Biochemist: How does the starting design sit on its target, a DUF1659 domain-containing protein from Anaeromicrobium?

Target sequence: MINMAVTSQSKSTKFKIVYSLGLDKDGKEVKKTKTYSNLKHNASNEDVYAVASSLIGLQSNTALEVAKLNESELISE

Starting minibinder: SSSAELAANLQKVLEDPSIAKALADFFENKKVKISYKNVDDKDEFFAKFVEKLLEKKEENGDKTITLEDIEDVLEELADELDITIEIFDAND

Co-folded model of the target and the binder:
Amino acid sequence: MINMAVTSQSKSTKFKIVYSLGLDKDGKEVKKTKTYSNLKHNASNEDVYAVASSLIGLQSNTALEVAKLNESELISE
Amino acid sequence: SSSAELAANLQKVLEDPSIAKALADFFENKKVKISYKNVDDKDEFFAKFVEKLLEKKEENGDKTITLEDIEDVLEELADELDITIEIFDAND
């Protein structure tokens, strides 16, 4: 049987913050997402969260979610 | 643009864990309320905030920054941009 290995190679990091803008006229929550792209792939979760928390703390909208997004290429050897 | 400037400055902070840790410690212990009456683009404010933090660290001889340093930067920005910034203890 052929020995097939799949590896991954990190390419980029982004993070996003989802904010609540309050309720619309129908009582539904209005959301806005801010995405910060083109970060080096080695940014740690802790550092990204600390930066996101600072951005959140310097504005008045409630943050609903902080997400780190890593893109990886999958390679079959 | 102010968004591109912010992205570049955030990259510099992510490369320096001591700033990220100081910011985390600050917002764990403090609450900040900002009136943005004269600021149309909040990314411009954030870019200037990060820029001044990087400058403050350089002034400290590339040592870490303190909670007092962050408060000083916020006060400098308030004066520079003619805005009101209020800083409270998180446990008040």
């Amino acid at each position: 049987m052929i020995n097939m290995a799949v590896t991954s190679q990190s390419k980029s990091t982004k993070f996003k913050i989802v904010y609540s803008l309050g309720l619309d006229k129908d009582g539904k929550e209005v959301k806005k997402t801010k995405t910060y792209s083109n970060l080096k792939h080695n940014a740690s979760n802790e550092d990204v969260y600390a930066v996101a928390s600072s951005l959140i703390g310097l504005q008045s909208n409630t943050a609903l979610e902080v997400a780190k997004l890593n893109e990886s290429e999958l390679i079959s050897e | 643009s102010s968004s591109a400037e912010l992205a570049a400055n955030l990259q510099k902070v992510l490369e320096d864990p001591s700033i990220a840790k100081a910011l985390a410690d600050f917002f764990e212990n403090k609450k900040v309320k900002i009136s943005y009456k004269n600021v149309d683009d909040k990314d411009e404010f954030f870019a200037k905030f990060v820029e001044k933090l990087l400058e403050k660290k350089e002034e400290n001889g590339d040592k870490t920054i303190t909670l007092e340093d962050i408060e000083d930067v916020l006060e400098e920005l308030a004066d520079e941009l003619d805005i009101t910034i209020e800083i409270f203890d998180a446990n008040d």

Structural biologist: The structures and binding effects here all come from computation, not measurement. The binder's first helix lays Leu10 on target Tyr36, Gln11 on Leu39 and Lys40, and Leu14 among Leu39, Asp47, Val48 and Val51. Its second helix follows the target from Asp47 to Leu58, and binder Phe27, Ile34, Phe45, Phe46 and Phe49 gather around that leucine. Binder Glu15 and Asp43 form salt bridges with target Lys40 and Lys34, respectively.

Biochemist: Binder Val32, on a strand, grazes target Gly57 and Leu58. If the design acquires V32S, which way does predicted binding move?

Structural biologist: Downward, with no reliable pose. Serine probably gives up nonpolar bulk that supports the packing near Leu58.

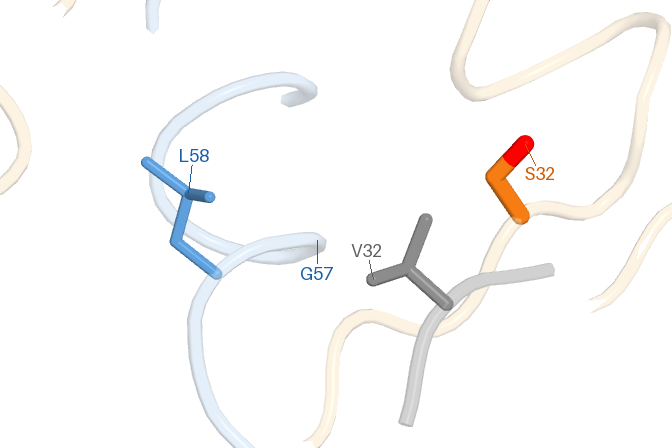
V32S beside target Gly57 and Leu58, with the old side chain gray, the new one orange and target residues blue. Each close-up shows one of several predicted models, with close polar atoms joined by dashes; a bond that most other predictions lack is treated as absent in the text.

Biochemist: Leu23, in the binder's second helix, rests on target Ser54. Is L23Y predicted to improve on the parent, our best design so far?

Structural biologist: No, it is a large step backward, and the placement becomes uncertain. Tyrosine may be too bulky to fit between the helices.

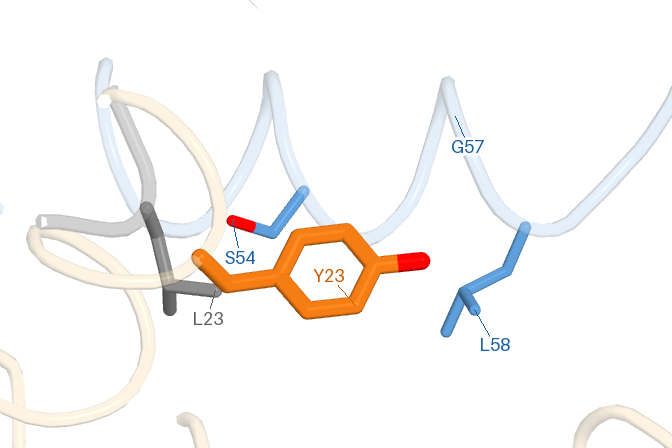
L23Y with target Ser54, Gly57 and Leu58.

Biochemist: The binder's own Tyr36, in a loop, hydrogen-bonds to the backbone of target Leu58. Is Y36F a stronger or weaker candidate?

Structural biologist: Weaker, it seems, without a dependable model of the complex. Phenylalanine lacks only the hydroxyl, suggesting that the hydrogen bond helps anchor this loop.

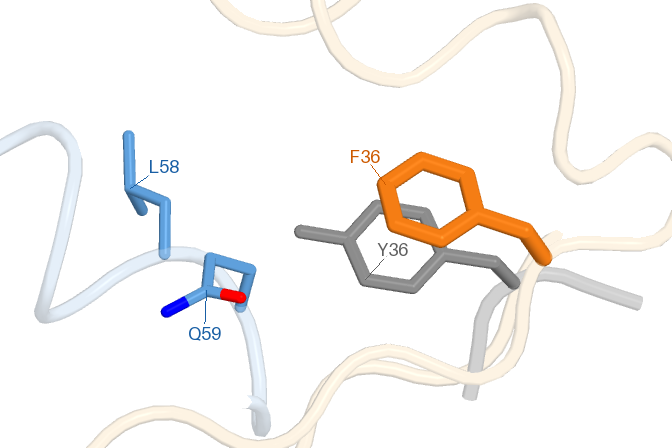
Y36F with target Leu58 and Gln59.

Biochemist: Leu74, in the binder's fourth helix, just reaches target Leu58. Does L74M strengthen the hold?

Structural biologist: No, predicted binding stays roughly where it was, so leucine remains. Methionine makes the same glancing contact, plausibly because it is similarly greasy and flexible enough to fit.

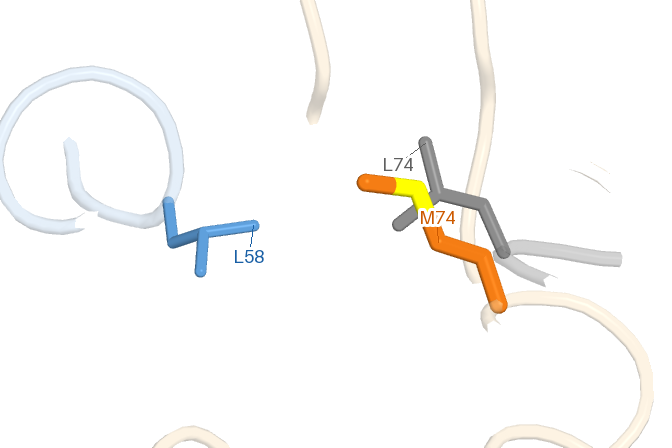
L74M near target Leu58.

Biochemist: Suppose that same leucine at the edge of target Leu58 changes by L74Q. Where does binding go?

Structural biologist: Down, the predictions say, and no pose is convincing. Glutamine is about methionine's size, so polarity is the likely problem, perhaps within the binder's own core.

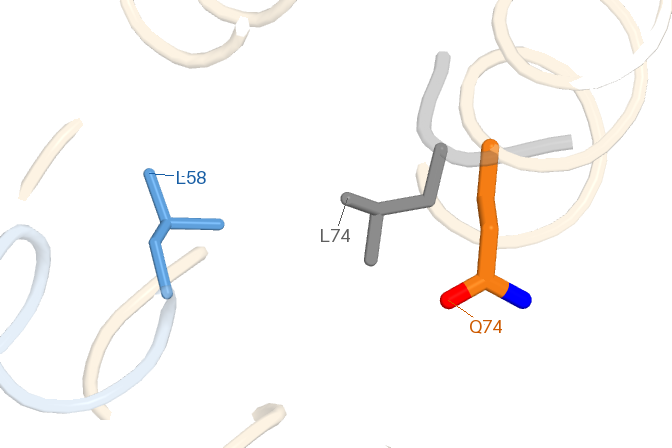
L74Q near target Leu58.

Biochemist: Binder Leu10 lies against target Tyr36. Is L10F expected to be an improvement?

Structural biologist: No, a step backward, leaving the docking in doubt. Phenylalanine is still hydrophobic, but its rigid ring may not fit where leucine does.

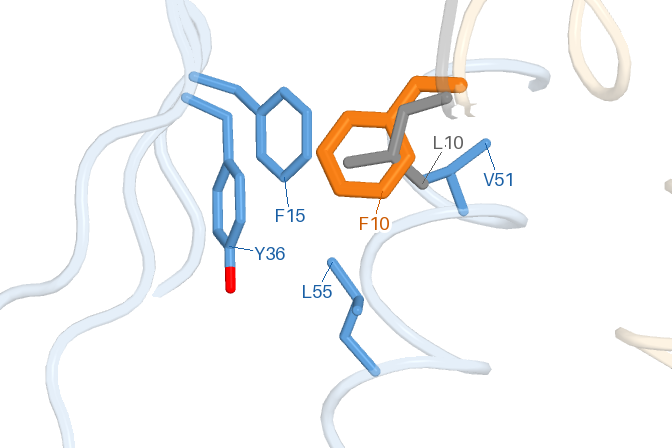
L10F among target Phe15, Tyr36, Val51 and Leu55.

Biochemist: Would L10K, at that same contact with target Tyr36, make a stronger or weaker candidate?

Structural biologist: Much weaker, by prediction, again with no trustworthy pose. Burying a charge among nonpolar residues is probably costlier than a poor fit, so this site seems to select for both shape and hydrophobicity.

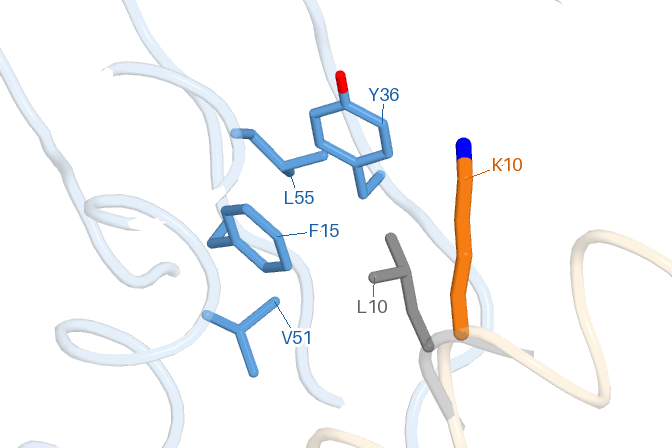
L10K laid onto the parent's pose, with target Phe15, Tyr36, Val51 and Leu55.

Biochemist: Back at binder Val32, which skims target Gly57 and Leu58, does V32D tighten the grip?

Structural biologist: No, modelled binding weakens and the arrangement is unresolved. Aspartate, like serine, is polar and less suited to a strand than valine, so local structure may suffer too.

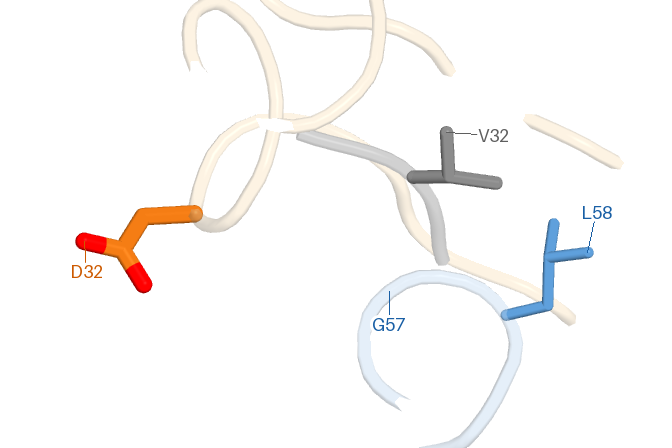
V32D laid onto the parent's pose, with target Gly57 and Leu58.

Biochemist: Val39, in the binder's third helix, has no lasting target contact. Which way would V39Q move binding?

Structural biologist: Upward, most likely, and this variant becomes the parent. Glutamine brushes target Lys32, hardly enough to explain the gain. It may simply suit an exposed helical site better than valine.

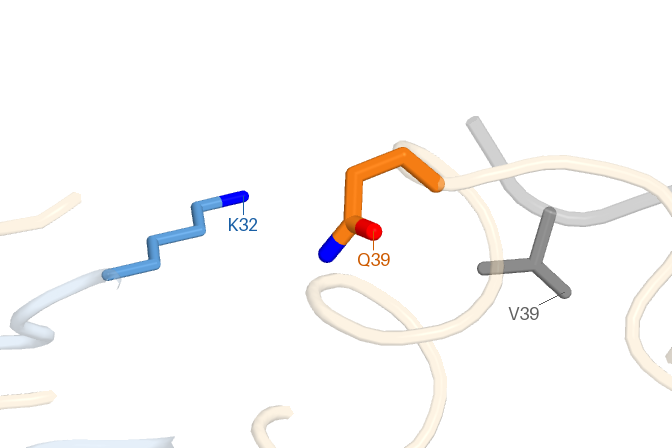
V39Q near target Lys32, with the old binder laid onto the new pose.

Biochemist: Given that light touch between binder Gln39 and target Lys32, is Q39R predicted to do better?

Structural biologist: No, roughly equal, so glutamine stays. Arginine makes no persistent contact, while binder Val32 now packs against target Leu58. The touch on Lys32 looks dispensable.

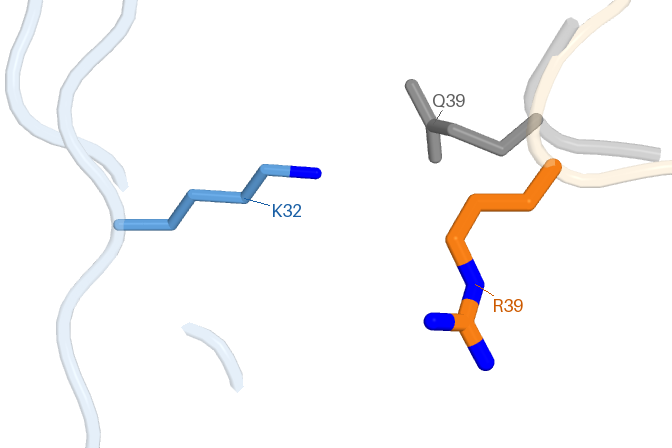
Q39R with target Lys32.

Biochemist: Ala20, in the binder's second helix, sits against target Asp47. Is A20V a stronger or weaker candidate?

Structural biologist: Stronger, it seems, and we carry it forward. Valine still meets Asp47, though binder Leu14 loses a contact with target Ala43. Its extra methyl groups may fill the gap between the helices more snugly.

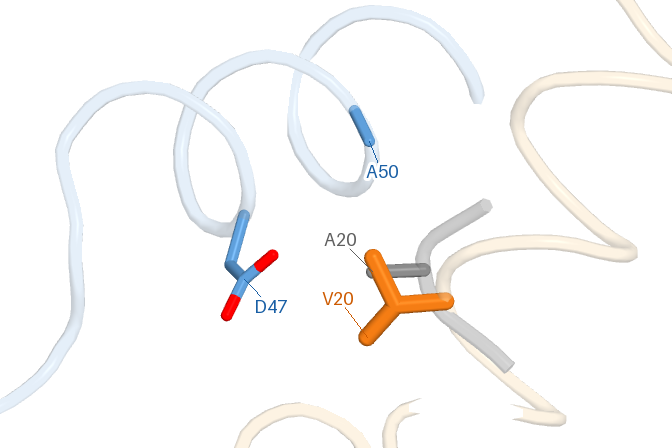
A20V with target Asp47 and Ala50.

Biochemist: Binder Leu14 nestles among target Leu39, Asp47, Val48 and Val51. Does L14I strengthen binding?

Structural biologist: No, the prediction is about level, and the parent stands. Isoleucine keeps those partners, while binder Leu10 picks up target Phe15 and binder Lys42 picks up Gln59. This patch apparently accepts either branching pattern.

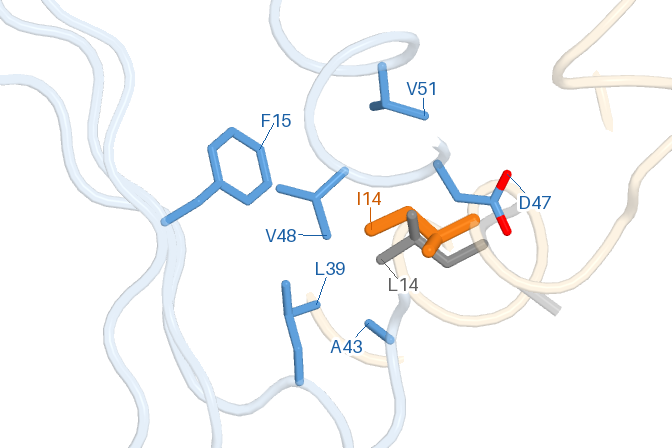
L14I among target Phe15, Leu39, Ala43, Asp47, Val48 and Val51.

Biochemist: In the parent, Gln11 leans on target Lys40 and hydrogen-bonds to its backbone. Where would Q11S take binding?

Structural biologist: Probably nowhere, so we keep glutamine. Serine retains the hydrogen bond without the packing, and binder Lys42 again meets target Gln59. A long side chain seems unnecessary here.

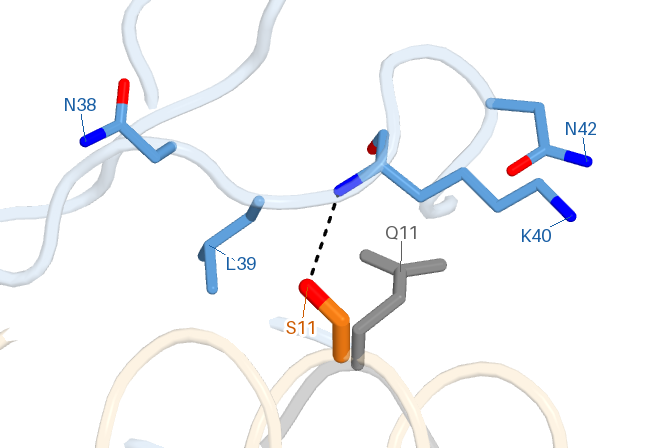
Q11S beside target Asn38, Leu39, Lys40 and Asn42.

Biochemist: Returning to binder Gln39, at the fringe of target Lys32, is Q39Y a predicted improvement?

Structural biologist: No, about even, and it is not adopted. Tyrosine finds no regular partner. With three such different residues performing alike, the earlier gain may come from removing valine, whose branching near the backbone is awkward in helices.

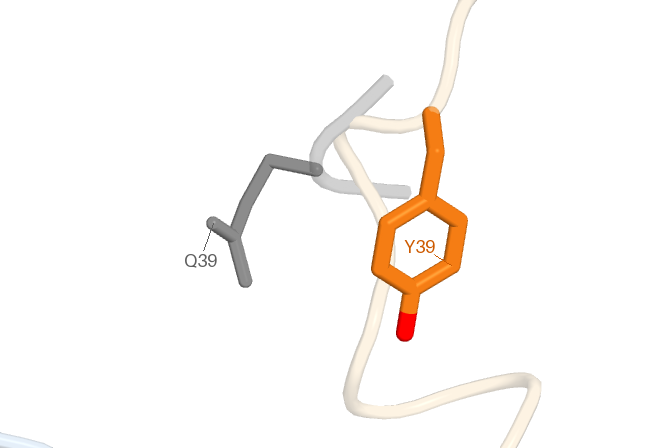
Q39Y, with the old binder laid onto the new pose and no target residue close enough to draw.

Biochemist: Ala7, in the binder's first helix, only skirts target Ser37, Asn38 and Leu39. Does A7E make a stronger or weaker candidate?

Structural biologist: Stronger, the models suggest, making it the new parent. Glutamate packs against target Tyr36 and Ser37 and hydrogen-bonds to Asn38 and the Ser37 backbone. Binder Lys42 also gains contact with target Gln59. Glutamate's reach and carboxylate probably let it engage polar groups that alanine cannot.

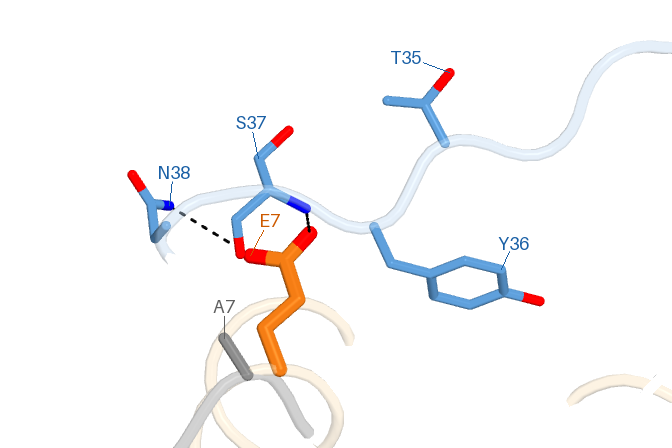
A7E with target Thr35, Tyr36, Ser37 and Asn38.

Biochemist: With binder Glu7 resting on target Tyr36 and bonded to Ser37 and Asn38, does E7W strengthen the hold?

Structural biologist: No, predicted binding falls sharply, and no credible pose emerges. Tryptophan cannot accept those hydrogen bonds, and since little alanine is tolerated, crowding probably contributes as well.

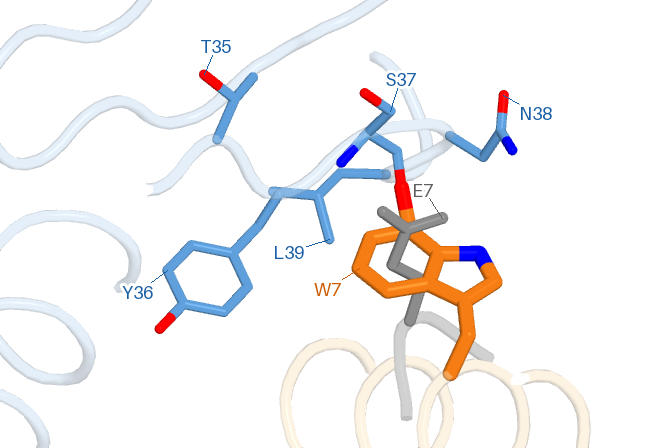
E7W with target Thr35, Tyr36, Ser37, Asn38 and Leu39.

Biochemist: Phe46, in the binder's third helix, presses on target Leu55, Leu58 and Gln59. Which direction would binding move with F46I?

Structural biologist: Upward, most likely, and this becomes the parent. Isoleucine touches only Leu58. Binder Tyr36 also stops packing on target Gln59, and binder Phe45 leaves Leu58. The contacts don't explain the gain, though a smaller hydrophobic residue might ease crowding.

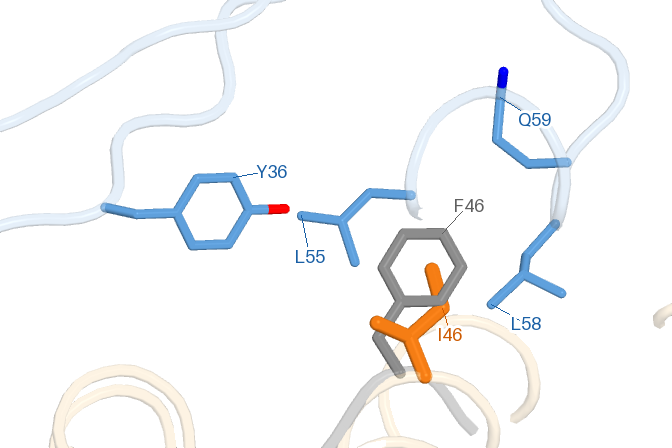
F46I with target Tyr36, Leu55, Leu58 and Gln59.

Biochemist: Ser3, near the binder's N-terminus, has no consistent target partner. Is S3Q expected to beat the parent?

Structural biologist: No, they are roughly equal, so serine stays. Glutamine adds a hydrogen bond to the backbone of target Thr35, but an exposed bond may do little more than replace one with water.

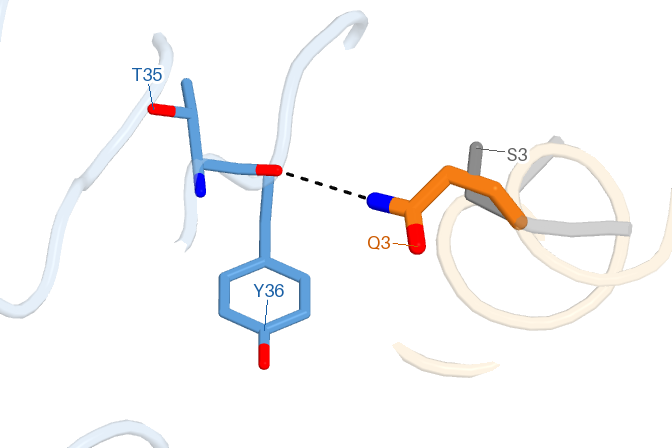
S3Q with target Thr35 and Tyr36.

Biochemist: Binder Gln11 now lies against target Leu39 and Lys40, bonding to the latter's backbone. Is Q11A a stronger or weaker candidate?

Structural biologist: Neither; it seems equivalent, and glutamine remains. Alanine only grazes target Asn38 and Leu39. Binder Glu15 gains packing on target Lys40, while binder Glu7 loses its bond to Asn38. Neither that bond nor glutamine's appears essential.

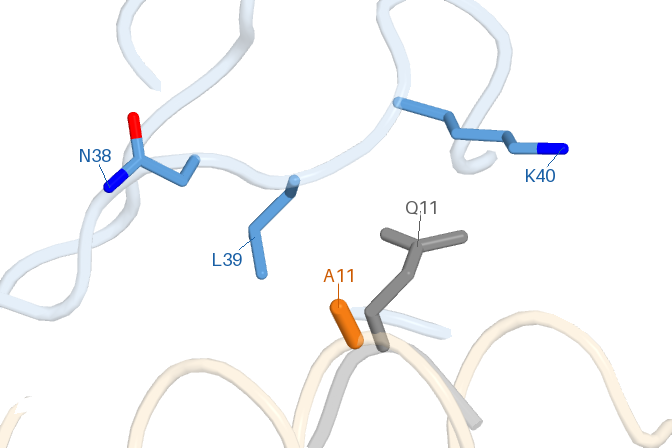
Q11A with target Asn38, Leu39 and Lys40.

Biochemist: Which design comes out best overall?

Structural biologist: The one carrying A7E+A20V+V39Q+F46I. It is predicted to bind far better than the start, and its interface is modelled with confidence.

Final sequence: SSSAELEANLQKVLEDPSIVKALADFFENKKVKISYKNQDDKDEFIAKFVEKLLEKKEENGDKTITLEDIEDVLEELADELDITIEIFDAND

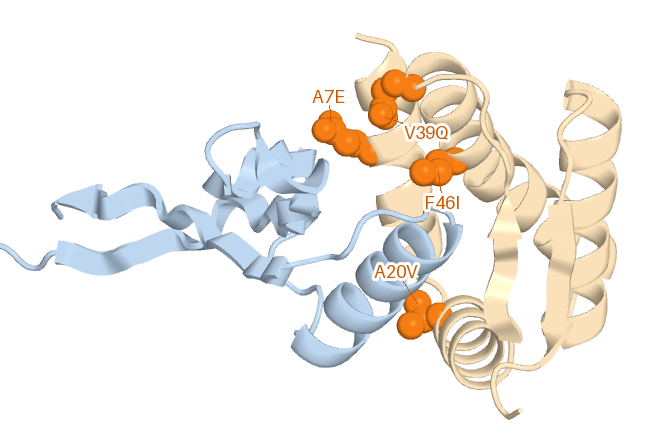
The final complex, with the target pale blue, the binder pale orange and side chains that differ from the start as orange spheres.

Biochemist: So what does this target want from a binder?

Structural biologist: The predictions favor closely fitted aliphatic side chains: leucine at binder position 10 against target Tyr36, leucine or isoleucine at 14 by Val48 and Val51, valine at 20 on Asp47, leucine at 23 on Ser54, and isoleucine at 46 on Leu58. Binder Phe27 and Phe49 also cover Leu58, though neither is varied here, and nearby positions 32 and 74 do best staying nonpolar.

Around that core, they favor glutamate at binder position 7 for the target's Ser37 loop and tyrosine at 36 for the Leu58 backbone. The salt bridges from binder Glu15 and Asp43 persist but are untested. Binder positions 3 and 11 are forgiving, as is 39, where glutamine, arginine or tyrosine is preferable to valine. The changes to avoid are large rings at 7, 10 or 23, charge at 10, polar residues at 32 or 74, and loss of the hydroxyl at 36.